Client: The target is an Rrf2 family transcriptional regulator from unclassified Candidatus Omnitrophota: MIKLYSKGCEHVLRIISKIPQDEYSRIFLAKNLCRKSKVPEYSARKGLQLLVQKKILKAVTGPGGGYRFTTHPEKTPLYDIVNAIDGKDSLKRCIMGLPDCGSKNPCPLHDTWKDLKGKLLGQFENKTLFDLMSKTASKK

The starting nanobody, numbered sequentially along the chain, is: QVQLQESGGGLVQPGGSLRLSCAASGSISSFNGVGWYRQPPGKQREWVATIRSTGRTTYADSVKGRFAISRDNAKNTVYLQMNDLKPEDTAVYYCNAYRGKDDSWGQGTQVTVSS

Consultant: All structures and outcomes here come from computation, not experiment.

Client: In the binder's CDR3, Y98 rests against target K75 and K101 against target I56. How does Y98F with K101N change binding?

Consultant: It is predicted to leave binding about as is, so the starting design remains the reference. F98 still meets K75, suggesting the ring matters more than its hydroxyl. N101 hydrogen-bonds to the target backbone at K54 and K55, while binder T50 loses its hydrogen bond to target E74, perhaps offsetting that gain.

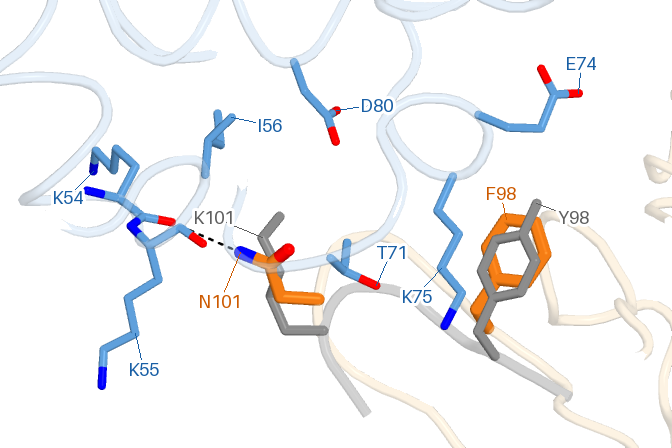
Y98F and K101N near target K54, K55, I56 and K75, with old side chains gray, new ones orange and target residues blue. Each close-up shows one of several predicted models, with close polar atoms joined by dashes; only those that persist from model to model count as bonds in the text.

Client: Binder R52, in CDR2, leans on target T128, and K101 on target I56. How does the R52Y, K101W variant compare?

Consultant: It is predicted to bind far more weakly than the reference. No reliable pose emerges, so new contacts are unknown. Rigid rings may fit poorly where flexible, charged chains lay.

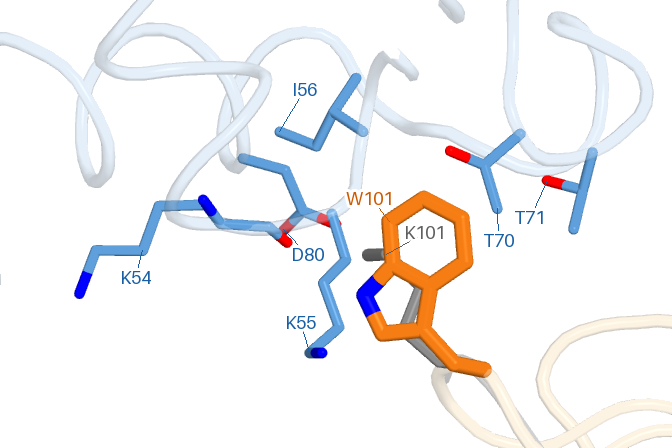
K101W near target K55, I56 and T70, overlaid on the reference pose.

Client: Binder D103, in CDR3, forms a salt bridge with target K75. What would you anticipate from D103L, with K101A shortening the residue against target I56?

Consultant: A steep predicted decline, with no dependable placement. Leucine cannot pair with lysine's charge, and alanine offers less surface; either could be responsible.

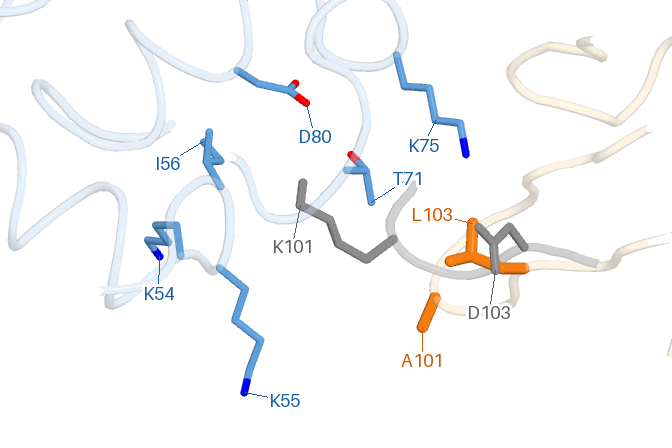
K101A and D103L near target I56 and K75, overlaid on the reference pose.

Client: Binder R56, in CDR2, makes a salt bridge with target D131 but sits near the like-charged target K127. Does R56L compromise binding when paired with K101N, beside target I56?

Consultant: It doesn't; the pair strengthens predicted binding and becomes the reference. L56 lies against target N126, while N101 hydrogen-bonds to the backbone of target K55 and touches target T70. The pose shifts, and the binder's framework gains hydrogen bonds from Y37, Q44 and R45 to target E74, D22 and Y24, respectively. Binder T50 and R52 lose their packing against target E74 and T128. Shedding positive charge near target lysines may help, though neither change is isolated.

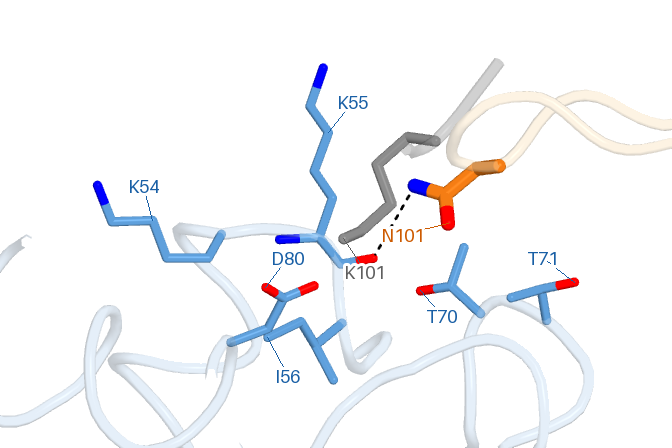
K101N near target K55, I56 and T70.

Client: Do Y98V and N101R, replacing the residues against target K75 and target K55 and T70, make association less stable?

Consultant: Yes, far less stable in the prediction, and the binder's position becomes uncertain. Valine lacks the ring's reach, and arginine returns positive charge to a lysine-rich patch.

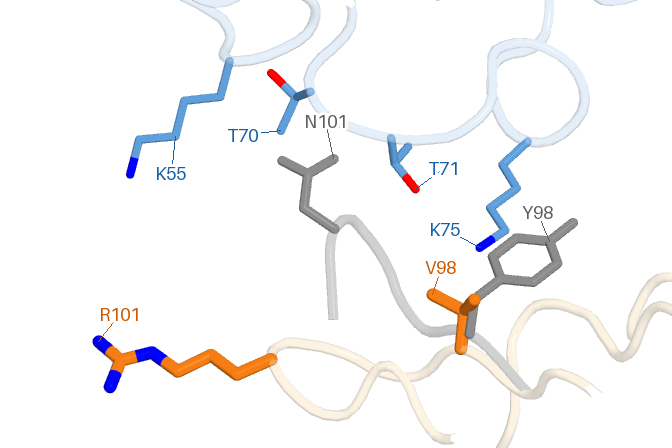
Y98V and N101R near target K55, T70 and K75, overlaid on the reference pose.

Client: Binder Y98 and D103 both contact target K75. How would Y98K with D103E change engagement?

Consultant: It sharply weakens predicted engagement, leaving no trustworthy pose. K98 may repel K75, and glutamate, though still negative, could be too long.

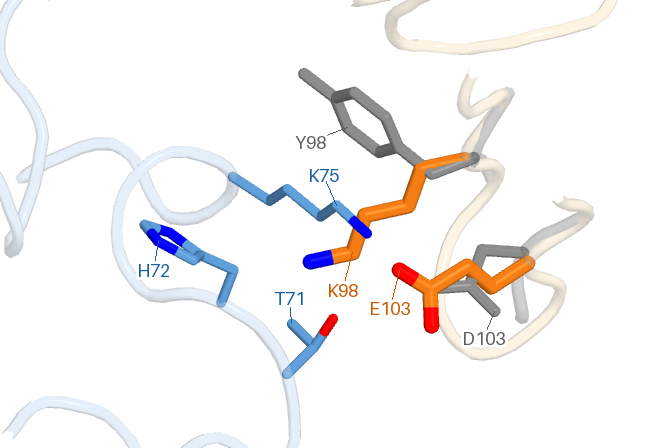
Y98K and D103E near target H72 and K75, overlaid on the reference pose.

Client: Binder R52 now hydrogen-bonds to the target backbone at E125 and N126, and D103 pairs with target K75. What do R52H and D103W do?

Consultant: They severely erode predicted binding, and no clear arrangement appears. Histidine probably cannot reach that backbone, while tryptophan puts bulk in place of a charge partner.

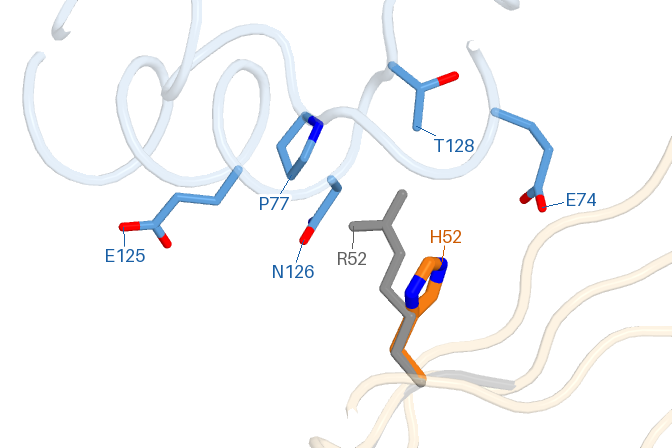
R52H near target E125, N126 and T128, overlaid on the reference pose.

Client: How does R52Y with Y98K compare, altering the contacts with the target's E125–N126 backbone and K75?

Consultant: It is expected to bind much more weakly than the reference, without a settled pose. Tyrosine lacks arginine's several hydrogen-bond donors, and lysine would bring like charges together.

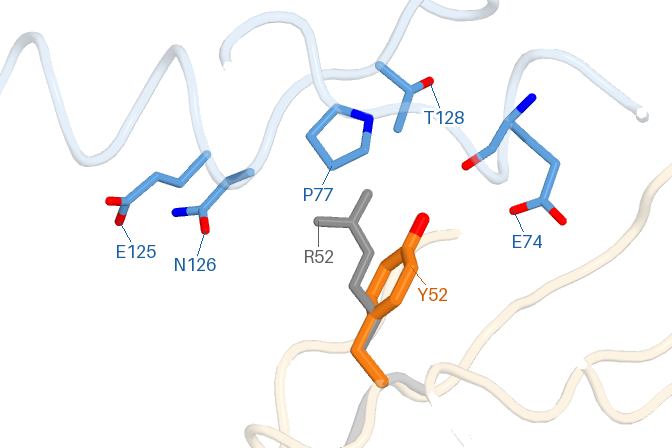
R52Y near target E125, N126 and T128, overlaid on the reference pose.

Client: Binder T58, in CDR2, now has no consistent target contact, while Y98 lies against target K75. What would you anticipate from T58P with Y98N?

Consultant: A large predicted decline, with the placement unresolved. Asparagine gives up the ring's surface. Contacts reveal little about proline's part, though it could distort the binder's backbone.

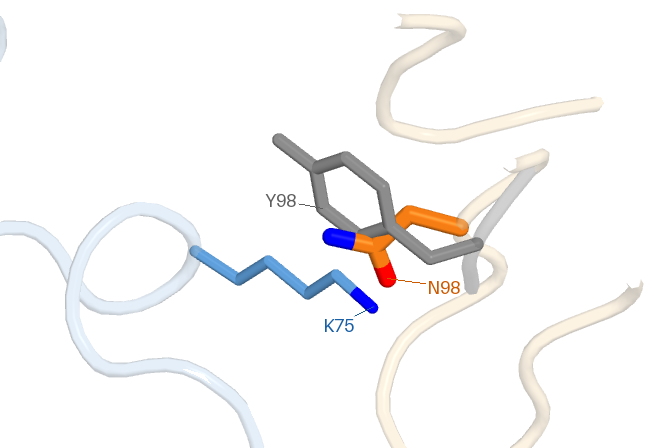
Y98N near target K75, overlaid on the reference pose.

Client: Tell me if Y98K with D103F, replacing the ring and the salt bridge at target K75, compromises binding.

Consultant: Yes, predicted binding is badly compromised, and no credible pose forms. K75 would lose a negative partner and gain a positive neighbor.

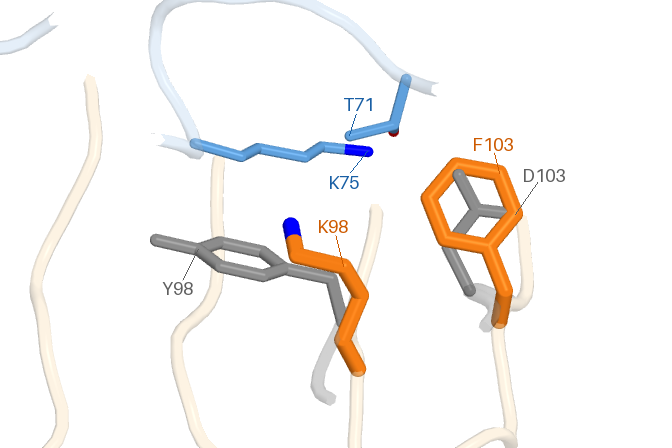
Y98K and D103F near target T71 and K75, overlaid on the reference pose.

Client: Binder T50, in CDR2, hydrogen-bonds to target E74, and L56 touches target N126. Do T50I and L56S make association less stable?

Consultant: Yes, the modelled association becomes much less stable, and its geometry is uncertain. Isoleucine has no hydroxyl for E74, and serine offers N126 little surface.

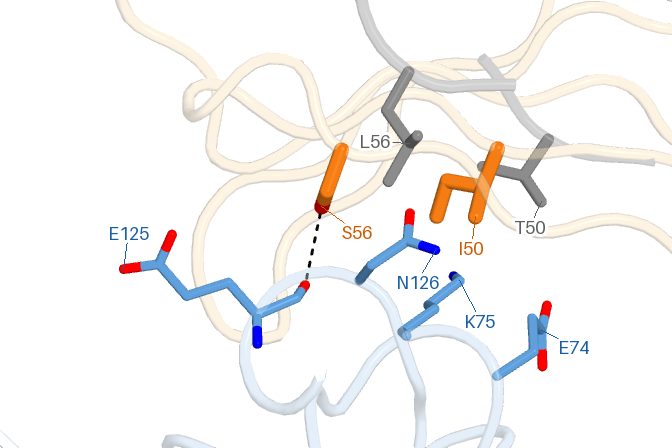
T50I and L56S near target E74 and N126.

Client: How would L56R and Y98L, at the residues touching target N126 and K75, change engagement?

Consultant: They greatly weaken predicted engagement, with no reliable placement. Arginine may revive the repulsion with target K127, and leucine lacks a flat face for K75.

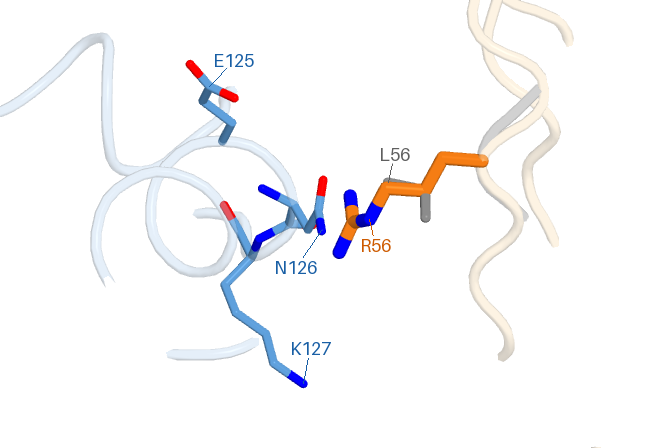
L56R near target N126 and K127, overlaid on the reference pose.

Client: Binder N96, in CDR3, hydrogen-bonds to target K75, which Y98 also touches. What do N96V and Y98F do?

Consultant: They heavily erode predicted binding, leaving the pose undetermined. F98 appears tolerated in the first design, so suspicion falls on valine, whose side chain cannot hydrogen-bond, although the background differs.

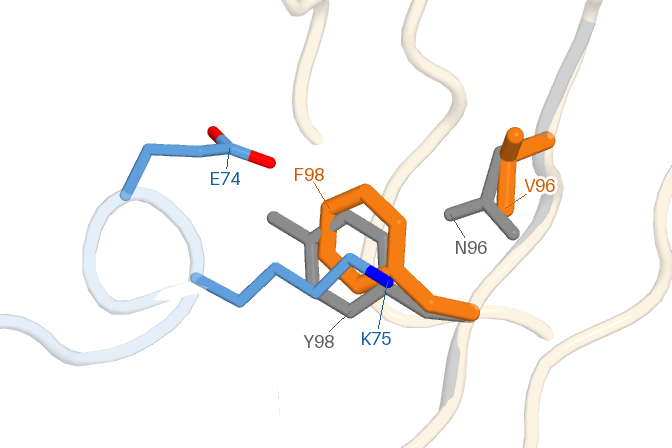
N96V and Y98F near target E74 and K75, overlaid on the reference pose.

Client: Binder T50 and N96 hydrogen-bond to target E74 and K75, respectively. How does T50R with N96W compare?

Consultant: It is predicted to bind far more weakly than the reference, with no convincing pose. Arginine could in principle pair with E74, but both replacements may be too large.

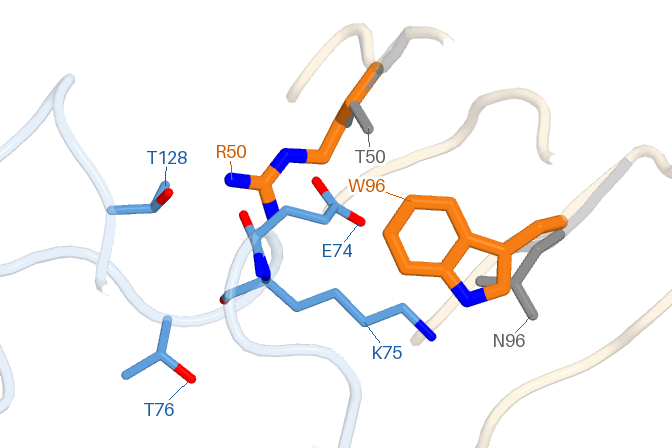
T50R and N96W near target E74 and K75, overlaid on the reference pose.

Client: Binder L56 touches target N126, and D103 makes the salt bridge with target K75. What would you anticipate from L56Y with D103N?

Consultant: A large predicted improvement, making this the reference. Y56 rests against N126, perhaps covering it better with a broad ring. N103 hydrogen-bonds to K75, suggesting that a partner of aspartate's shape suffices without the charge. The two changes' contributions cannot be separated.

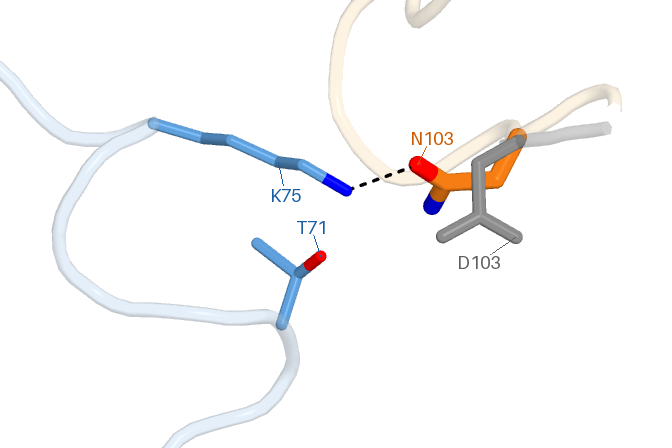
D103N near target T71 and K75.

Client: Binder R52 hydrogen-bonds to the target's E125–N126 backbone, and N103 to target K75. Does R52L with N103S compromise binding?

Consultant: Yes, predicted binding is severely compromised, and the new contacts are uncertain. Leucine's side chain cannot make those bonds, and serine may fall short of K75.

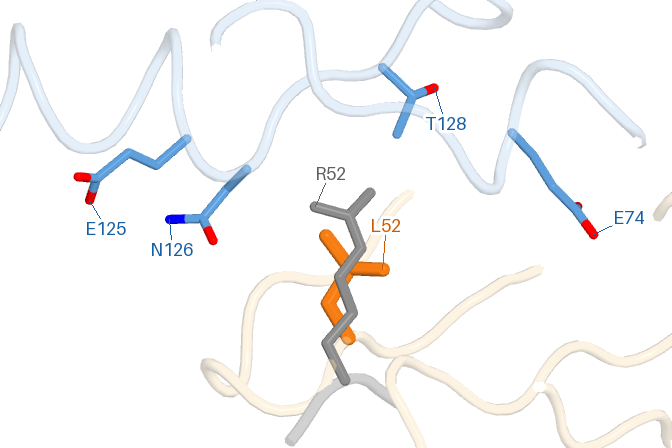
R52L near target E125, N126 and T128.

Client: Do Y98I and N103S, changing the packing and a hydrogen bond at target K75, make association less stable?

Consultant: Yes, it is computed to become far less stable, without a dependable pose. Losing the ring and shortening the polar partner probably leaves K75 poorly held.

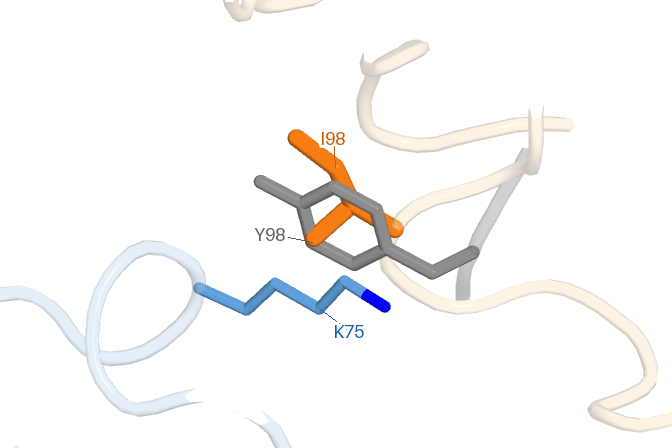
Y98I near target K75, overlaid on the reference pose.

Client: Which design is best overall?

Consultant: The one carrying R56Y, K101N and D103N relative to the start. It is predicted to bind far better, with a confidently modelled interface: QVQLQESGGGLVQPGGSLRLSCAASGSISSFNGVGWYRQPPGKQREWVATIRSTGYTTYADSVKGRFAISRDNAKNTVYLQMNDLKPEDTAVYYCNAYRGNDNSWGQGTQVTVSS

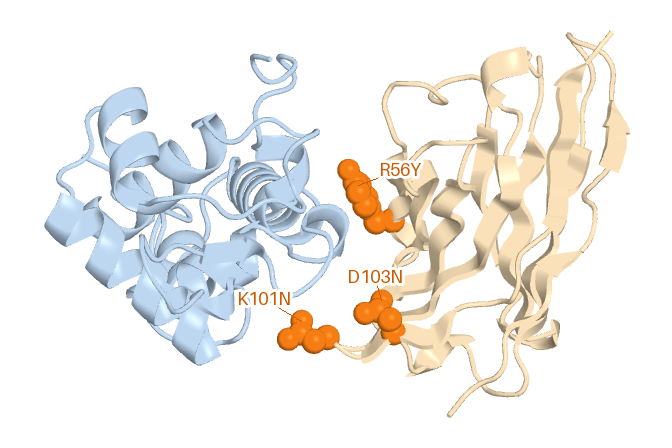
The final complex, with the target pale blue, the binder pale orange and side chains that differ from the start as orange spheres.

Client: What does this target want from a binder?

Consultant: The predictions favor surrounding two helical target residues, E74 and K75. E74 takes hydrogen bonds from binder Y37, W47 and T50. K75 suits compact hydrogen-bond acceptors at binder 96 and 103, with an aromatic ring at 98. In the framework, Y37 and W47 also pack against target H72, W47 meets target F130, and D61 forms a salt bridge with target K135.

On one flank, they favor arginine at binder 52 for the target's E125–N126 backbone and an uncharged ring at 56 against N126. On the other, they favor asparagine at binder 101 for the loop residues K55 and T70 of the target.

They disfavor positive charge at binder 56, 98 and 101, bulky or nonpolar replacements at 50, 96 and 103, and losing R52 or the ring at 98. Because every design pairs two changes, these individual preferences remain inferences.